A tyrosine on a loop of the target, a response regulator receiver domain protein from Rhodobacterales, marks the binding site examined here. The site also takes in a helix with nonpolar and acidic patches, and a stretch bearing a histidine and an arginine. All structures and binding effects described here are computed predictions, not measurements.

Target sequence: MRILYLEDEAIIAMETVETLRDMGFEQIDMAYSLPAAEKFVAEALPDIALLDVNLSHGRTSFELGSRLLGEGVPVVFATGYASSSLPADPRATVIEKPVTPAALERALNSAACASEG

Starting binder, a helical miniprotein of 92 residues: SLRRLLRAERRARMMIEFVGWLIDLYLSGRFFDYFMDDDEVAEGADEGESEEARARRKADEKFFRILQKALAYAARLVREAREERRRYRRQQ

The two are predicted to dock like this:
Amino acid sequence: MRILYLEDEAIIAMETVETLRDMGFEQIDMAYSLPAAEKFVAEALPDIALLDVNLSHGRTSFELGSRLLGEGVPVVFATGYASSSLPADPRATVIEKPVTPAALERALNSAACASEG
Amino acid sequence: SLRRLLRAERRARMMIEFVGWLIDLYLSGRFFDYFMDDDEVAEGADEGESEEARARRKADEKFFRILQKALAYAARLVREAREERRRYRRQQ
């Protein structure tokens, strides 16, 4: 199973990658920027995506996430905002930072199940 | 416990490996492809600076900023792993 992970803070990214490996993900496409994430997607659609919402220069991952959802890819958004302040997309799962391993596992499982329906 | 010690040591090793990878990426000229956004390069142009020179300068600045943070964090993780090892040995 291939996961696309987008996070522009390198230390946070490394801690999350360790958690993903502990969960059994062996193919982690780690993108430290939105252009890098776009390049991974252009090469091949991931099986699931974990996208930090807030990126540098006020940019968000929402547009990329919406495209992936439209392609049938399950998406988990990680945000520092309360979930009620984001546009609702019933196909997406949203988790609040800081992300615990248990919350991450639940969110990824929930997103994968929702995409089946 | 042994599980806590092994996790602390794994985190330290993973962060050290990340630092090595980061340095290799920089020395091989690939850092920009992984870490830079065009919007970052467009900001703060110096007078007379070519677009290429600005991109190189911004990438260098970001690389050293990330490297400094990563090295500091790796050092912290190593100290924490040594503390866990000492605790484990005392319990034996």
């Amino acid at each position: 199973m291939r996961i696309l992970y987008l996070e522009d803070e390198a230390i946070i990214a490394m801690e999350t990658v360790e958690t993903l490996r502990d969960m059994g993900f062996e193919q982690i496409d780690m993108a430290y920027s939105l252009p890098a994430a776009e390049k991974f997607v252009a090469e091949a659609l991931p099986d699931i995506a974990l996208l930090d919402v807030n990126l540098s220069h006020g940019r968000t991952s929402f547009e990329l996430g919406s495209r992936l959802l439209g392609e049938g890819v399950p998406v988990v958004f990680a945000t520092g905002y309360a979930s009620s302040s984001l546009p609702a997309d019933p196909r997406a799962t949203v988790i609040e930072k800081p992300v615990t391993p248990a919350a991450l596992e639940r969110a990824l499982n929930s997103a994968a199940c929702a995409s089946e329906g | 416990s042994l599980r806590r010690l092994l996790r602390a040591e794994r985190r330290a090793r993973m962060m050290i490996e990340f630092v090595g990878w980061l340095i290799d990426l920089y020395l091989s000229g690939r850092f920009f492809d992984y870490f830079m956004d065009d919007d970052e390069v467009a900001e703060g142009a110096d007078e007379g600076e070519s677009e290429e020179a600005r991109a190189r300068r911004k990438a260098d600045e970001k690389f050293f900023r990330i490297l400094q943070k990563a090295l500091a964090y790796a050092a912290r993780l190593v100290r924490e792993a040594r503390e866990e090892r000492r605790r484990y040995r005392r319990q034996q």

In the starting model, binder Phe18, Trp21 and Phe35 gather around that tyrosine, Tyr32. Binder Arg7, Arg10 and Arg11 pair with the target's acidic patch of Glu15, Glu18 and Asp22, while binder Tyr73 lies against the same helix. Acidic binder residues between positions 37 and 43 meet target His57 and Arg59. Each round mutates the parent sequence, meaning the best design so far.

Round 1 introduces Y34E+K69Q. Binder Tyr34 only grazes target Tyr32, Ser33 and Ala36, as Lys69 does target Ile11. Computed binding goes up, and both mutations enter the parent sequence. Glu34 makes a backbone hydrogen bond to target Ser33, while Gln69 stays at the fringe of Ile11. The new bond may help, but neither mutation is tested alone.

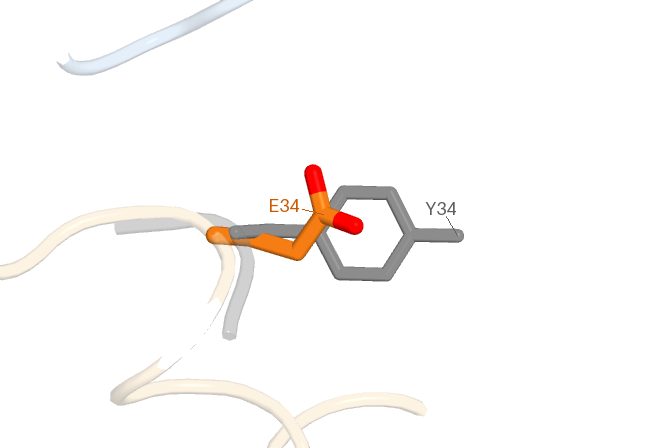
Y34E, with the old side chain gray and the new one orange; target residues, blue in close-ups, are too distant to be drawn here. The close-ups each come from a single predicted structure, whose polar contacts are dashed; the discussion ignores those that don't recur across predictions.

Round 2 tests F18I+D37G. Binder Phe18 rests against target Ala10, Met14 and Tyr32, and Asp37, in a binder loop, touches target Pro35 and forms a salt bridge with Arg59. The variant ranks far worse and yields no reliable model of the complex. Loss of the aromatic ring, the charge pair or both could be responsible.

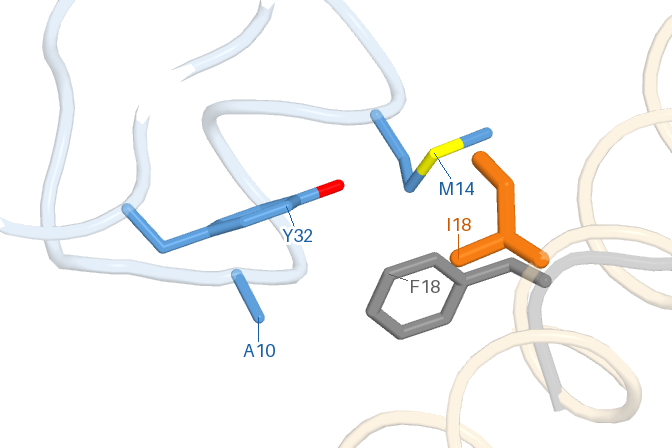
F18I laid onto the parent's pose, with target Ala10, Met14 and Tyr32.

In round 3, L77N replaces a leucine on the binder's fourth helix that just brushes target Glu15. Predicted affinity is essentially unchanged, and the parent sequence stays. Asn77 makes no lasting target contact, suggesting that this position contributes little to the interface.

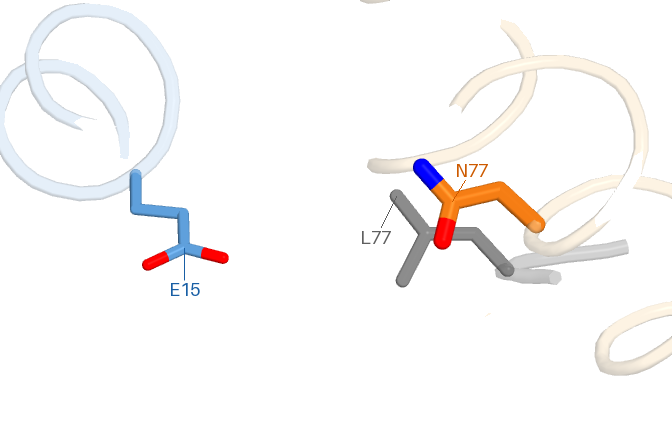
L77N beside target Glu15.

Round 4 combines F18Y+A70M. Binder Phe18 spans target Ala10, Met14 and Tyr32, whereas Ala70 scarcely reaches target Ile11. Computed binding goes down sharply. Tyr18 loses touch with target Met14, Met70 presses on Ile11, and the binder shifts. Its first helix gains contacts, but its residues 34, 35 and 37 lose their respective interactions with target Ser33, Tyr32 and Pro35. Added bulk at either mutated position may push the binder out of register.

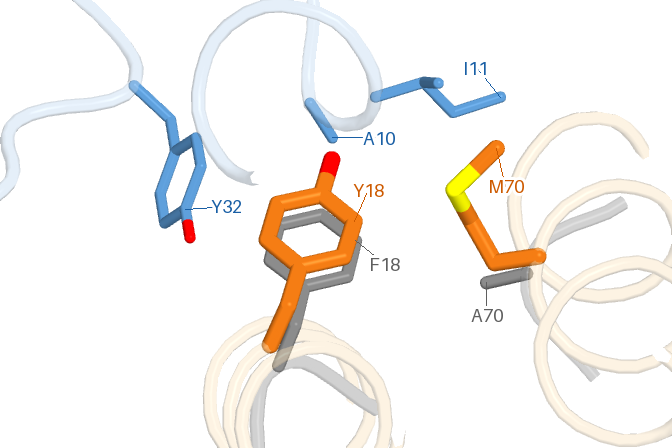
F18Y+A70M with target Ala10, Ile11 and Tyr32, the old binder laid onto the new pose.

Round 5, D37Y+E40T, replaces two binder acids: Asp37, which meets target Pro35 and Arg59, and Glu40, which lies against target Ser56 and His57. The pair is predicted to impair binding severely. The binder cannot be placed with confidence, so a cost from removing negative charge near Arg59 is only an inference.

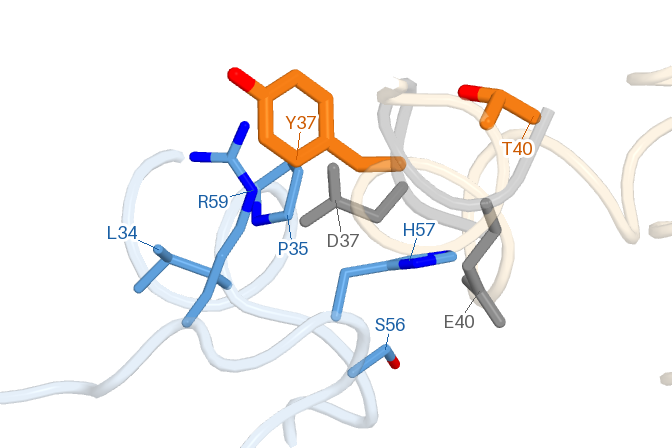
D37Y+E40T with target Pro35, Ser56, His57 and Arg59.

Round 6 makes the single mutation F35L in the binder's second helix, where the phenylalanine leans on target Tyr32. Predicted affinity decreases greatly, and no dependable pose emerges. Leucine is still hydrophobic, so the position probably needs the reach or flat face of the ring.

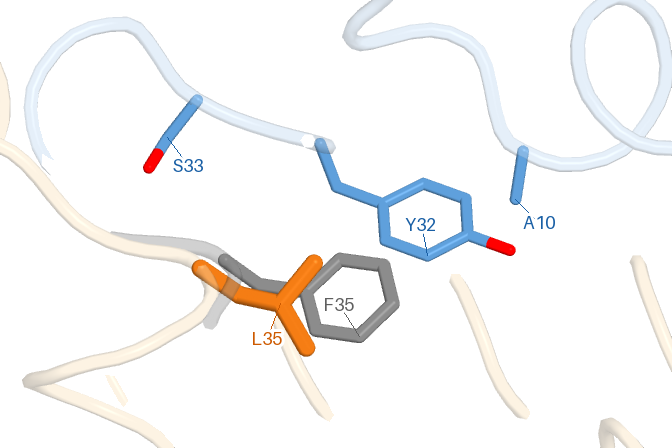
F35L near target Ala10, Tyr32 and Ser33.

In round 7, F18W enlarges the binder ring that contacts target Ala10, Met14 and Tyr32. The variant ranks about level with the parent sequence and is not adopted. Trp18 keeps those partners and adds a hydrogen bond to Tyr32, while binder Met14 parts from target Met14. Gain and loss may cancel. The site evidently has room for a larger ring of this shape.

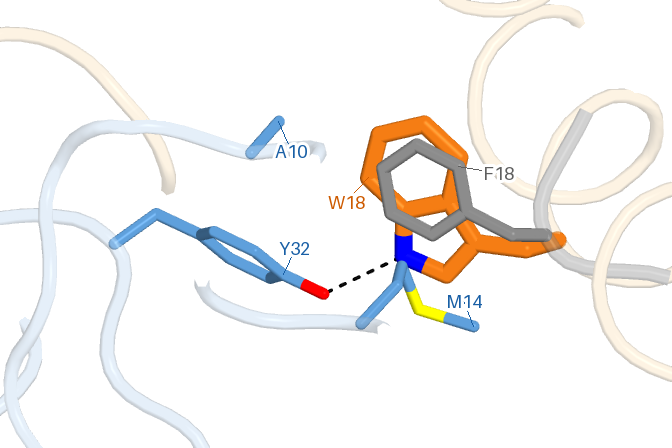
F18W among target Ala10, Met14 and Tyr32.

Round 8 applies E34R+D37E. Binder Glu34 has the backbone hydrogen bond to target Ser33, and Asp37 engages target Pro35 and Arg59. The result is far inferior by the score, with no trustworthy pose to inspect. Either the charge reversal at 34 or the longer acid at 37 could disturb this part of the interface.

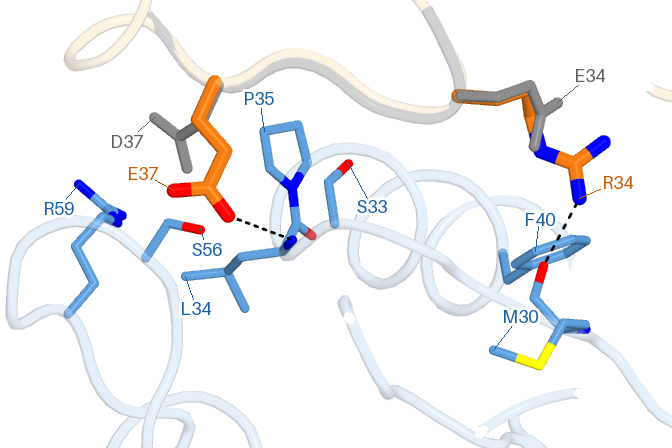
E34R+D37E with nearby target residues, including Ser33, Pro35 and Arg59.

Round 9 brings M14E+F35M. Binder Met14 sits against target Met14 and Arg21, and binder Phe35 against target Tyr32. Computed binding goes down. Glu14 forms a salt bridge with Arg21 but also approaches the like charge of target Glu18, while Met35 still touches Tyr32. Repulsion may offset the new bridge, and a flexible methionine may replace the ring only in part.

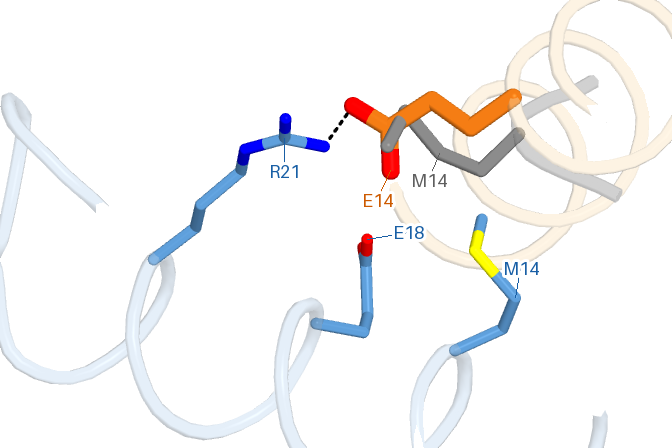
M14E facing target Met14, Glu18 and Arg21.

Round 10 shortens two binder side chains with M15A+D39A. Met15 contacts target Ile11 and Met14, and Asp39 forms a salt bridge with target Arg59. Predicted affinity increases, and both mutations are carried forward. Ala15 only skims target Met14, and Ala39 still touches Arg59 without the charge pair. Binder Gln69 now settles on target Ile11 and binder Tyr73 on target Met14, although the contact between the two chains' Met14 residues is lost. A smaller residue at 15 may let the fourth helix fit more closely, but the two mutations' effects cannot be separated.

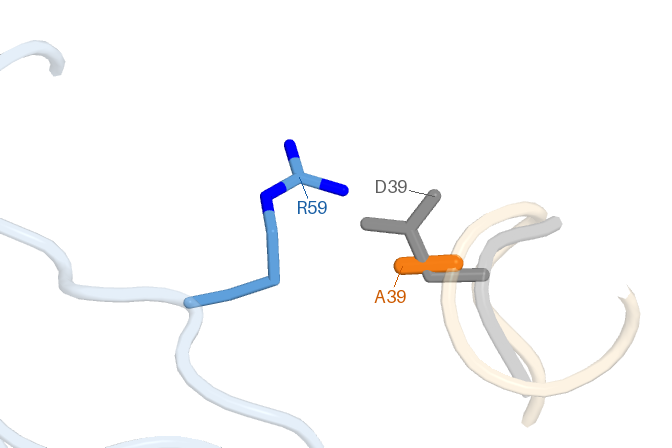
D39A next to target Arg59.

Round 11 examines W21V, at a binder tryptophan that lies against target Tyr32. The mutation is predicted to impair binding. Val21 has no persistent contact with the target, most likely because it is too short to reach the tyrosine.

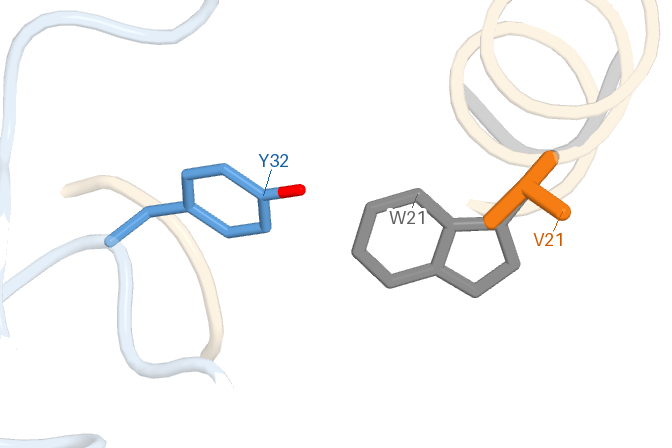
W21V with target Tyr32.

Round 12 pairs E40D+Y73L. Binder Glu40 touches target His57, while Tyr73 covers target Ile11, Met14 and Glu15 and hydrogen-bonds to the last. The variant ranks much worse. Asp40 hydrogen-bonds to His57, but Leu73 retains only Met14. Contacts along the binder's first helix also rearrange, with Arg7 losing its salt bridge to target Asp22. The reduced coverage at 73 is a plausible cause, though the shorter acid may contribute.

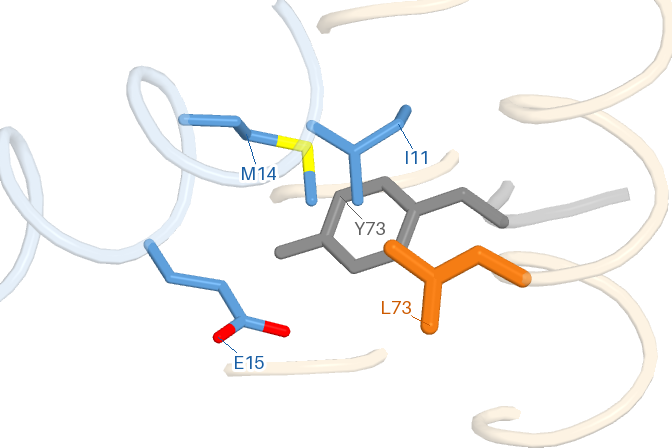
Y73L opposite target Ile11, Met14 and Glu15.

In round 13, R10W+E40S alters binder Arg10, which forms salt bridges with target Glu18 and Asp22, and Glu40, which adjoins target His57. Computed binding goes down steeply. Trp10 lies on target Glu18 and Arg21, Ser40 still meets His57, and binder Arg11 picks up a bridge to Glu18. A neutral ring seems a poor substitute for a cation facing this acidic patch, although position 40 loses its charge too.

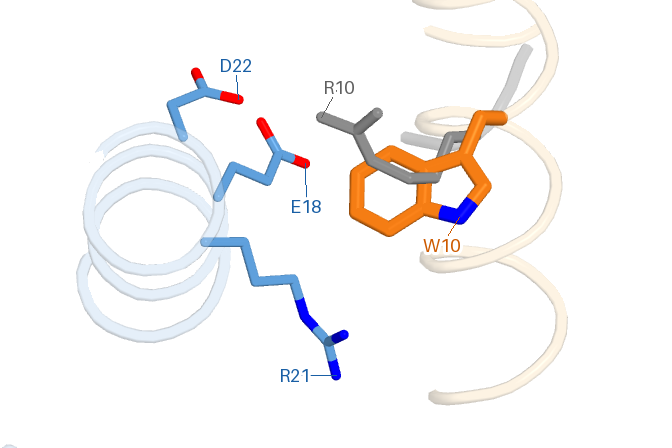
R10W with target Glu18, Arg21 and Asp22.

Round 14 tests D37E+Y73M, changing the binder aspartate at target Pro35 and Arg59 and the binder tyrosine over target Ile11, Met14 and Glu15. Predicted affinity decreases by a wide margin. Glu37 keeps the aspartate's interactions and adds a hydrogen bond to the backbone of target Leu34, but binder Ala39 leaves Arg59. Met73 holds the nonpolar partners and loses Glu15. That loss, or a poorer loop fit around the longer acid, may explain the drop.

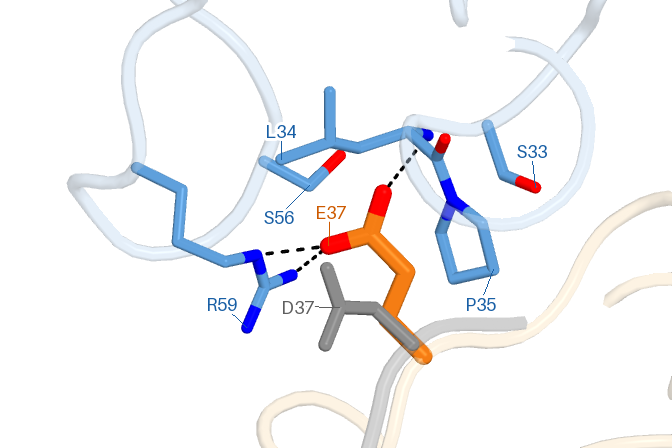
D37E with target Leu34, Pro35, Arg59 and their neighbours.

Round 15 makes A70Y, at a binder alanine in marginal contact with target Ile11. The variant is far inferior by the score. Tyr70 reaches target Ala10, Ile11 and Met14, while binder Gln69 loses Ile11. The contacts alone do not explain so large a decline, but crowding between the helices would fit both this result and that of Met70 in round 4.

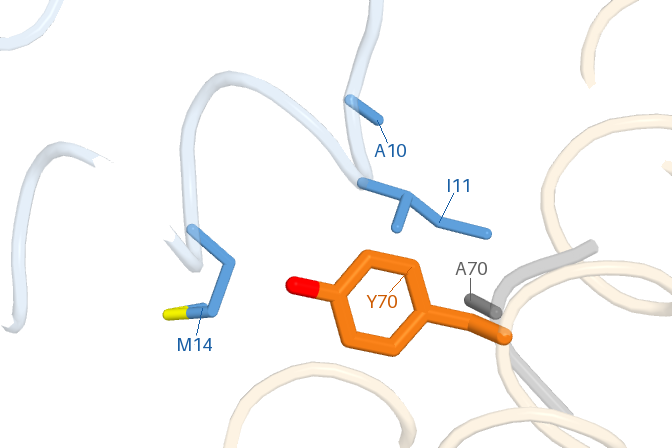
A70Y beside target Ala10, Ile11 and Met14.

Round 16 introduces D37A+A39G. Both binder residues contact target Arg59, Asp37 through a salt bridge, and Asp37 also meets target Pro35. The pair ranks worse. Ala37 and Gly39 are left with glancing contacts to target Ser56 and His57, respectively. Releasing Arg59 is a likely cost, and glycine may also loosen the binder's third helix.

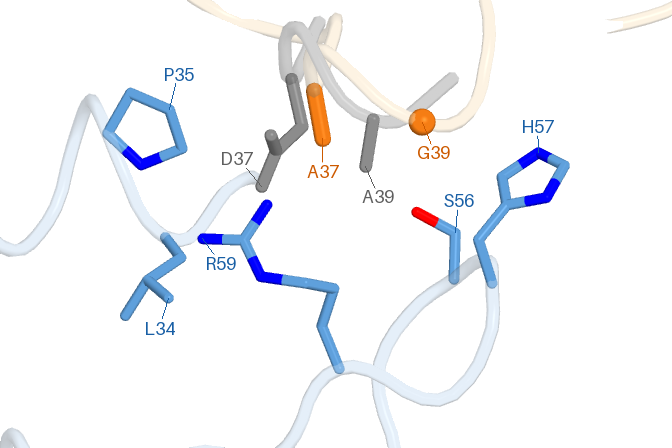
D37A+A39G with target Pro35, Ser56, His57 and Arg59.

In round 17, M14A replaces binder Met14, which in the current parent sequence only brushes target Glu18 and Arg21. The mutation is predicted to improve binding and is kept. Ala14 hardly touches Glu18, but binder Arg10 gains a hydrogen bond to that residue's backbone. Trimming an underused side chain may give the arginine room, without adding the negative charge that glutamate brings in round 9.

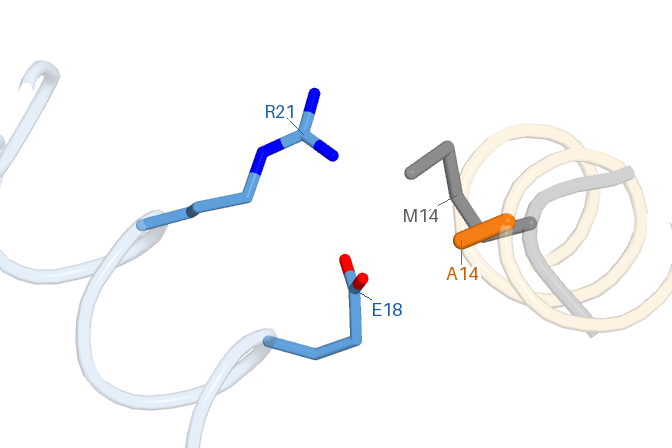
M14A near target Glu18 and Arg21.

Round 18 applies E40H+Y73F. Binder Glu40 rests on target Ser56 and His57, and Tyr73 on target Ile11, Met14 and its hydrogen-bond partner Glu15. Computed binding goes down. His40 touches and hydrogen-bonds to His57 but leaves Ser56. Phe73 preserves the ring's packing without the bond to Glu15, and binder Arg10 loses its bond to the target backbone. The tyrosine hydroxyl may therefore matter, though the change at 40 could also account for the result.

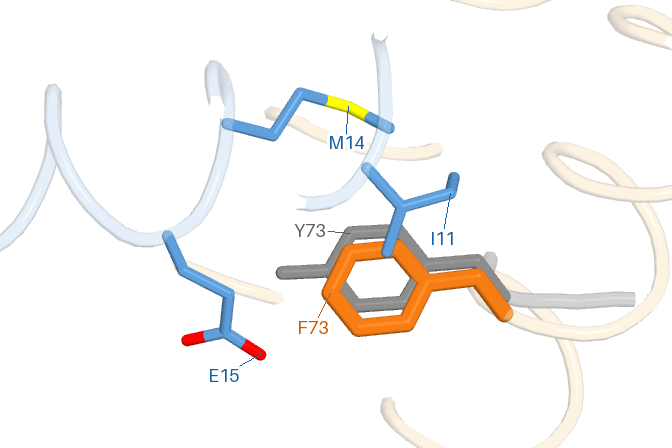
Y73F with target Ile11, Met14 and Glu15.

Round 19 combines R10D+D37S. Binder Arg10 bridges target Glu18 and Asp22 while lying against Arg21, and binder Asp37 engages target Pro35 and Arg59. Predicted affinity decreases sharply. Asp10 has no stable target contact, Ser37 keeps only Pro35, and binder Arg11 comes away from Glu18. Salt bridges vanish in two regions at once, and the acidic patch probably repels the new aspartate.

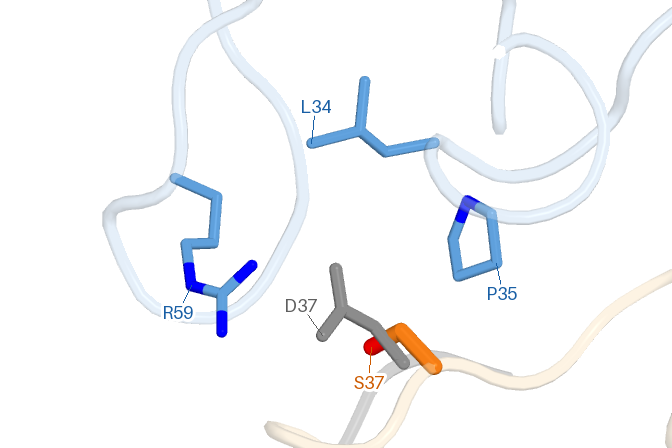
D37S with target Leu34, Pro35 and Arg59.

The best design overall is that of round 17, carrying M14A+M15A+Y34E+D39A+K69Q. It ranks far better than the start, and its interface is predicted with confidence.

Final sequence: SLRRLLRAERRARAAIEFVGWLIDLYLSGRFFDEFMDDAEVAEGADEGESEEARARRKADEKFFRILQQALAYAARLVREAREERRRYRRQQ

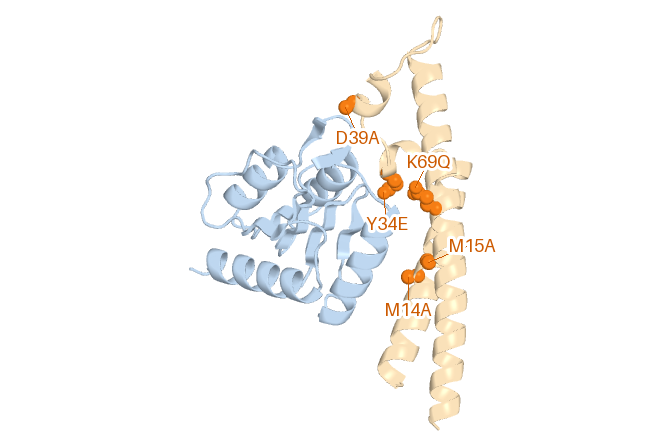
The final complex, with the target pale blue, the binder pale orange and the side chains that differ from the start as orange spheres.

Against this target, the predictions favor aromatic binder side chains around target Tyr32. Single mutations support Phe35 and Trp21, and position 18 accepts phenylalanine or tryptophan. They also favor complementary charges: binder arginines at 7, 10 and 11 facing target Glu15, Glu18 and Asp22, an aspartate at 37 for target Arg59, and a glutamate at 40 beside target His57. Binder Tyr73 supplies both nonpolar packing and a hydrogen bond to target Glu15. The evidence for positions 10, 37, 40 and 73 comes only from paired mutations, and that for 7 and 11 only from modelled contacts.

Elsewhere on the binder, the predictions favor alanine at 14 and 70, while Ala15 with Ala39, and Glu34 with Gln69, are favored as pairs. The changes to avoid are bulk at 70, aliphatic replacements for the interface rings, acids facing the target's acidic patch, and substitutions of Asp37, even by glutamate.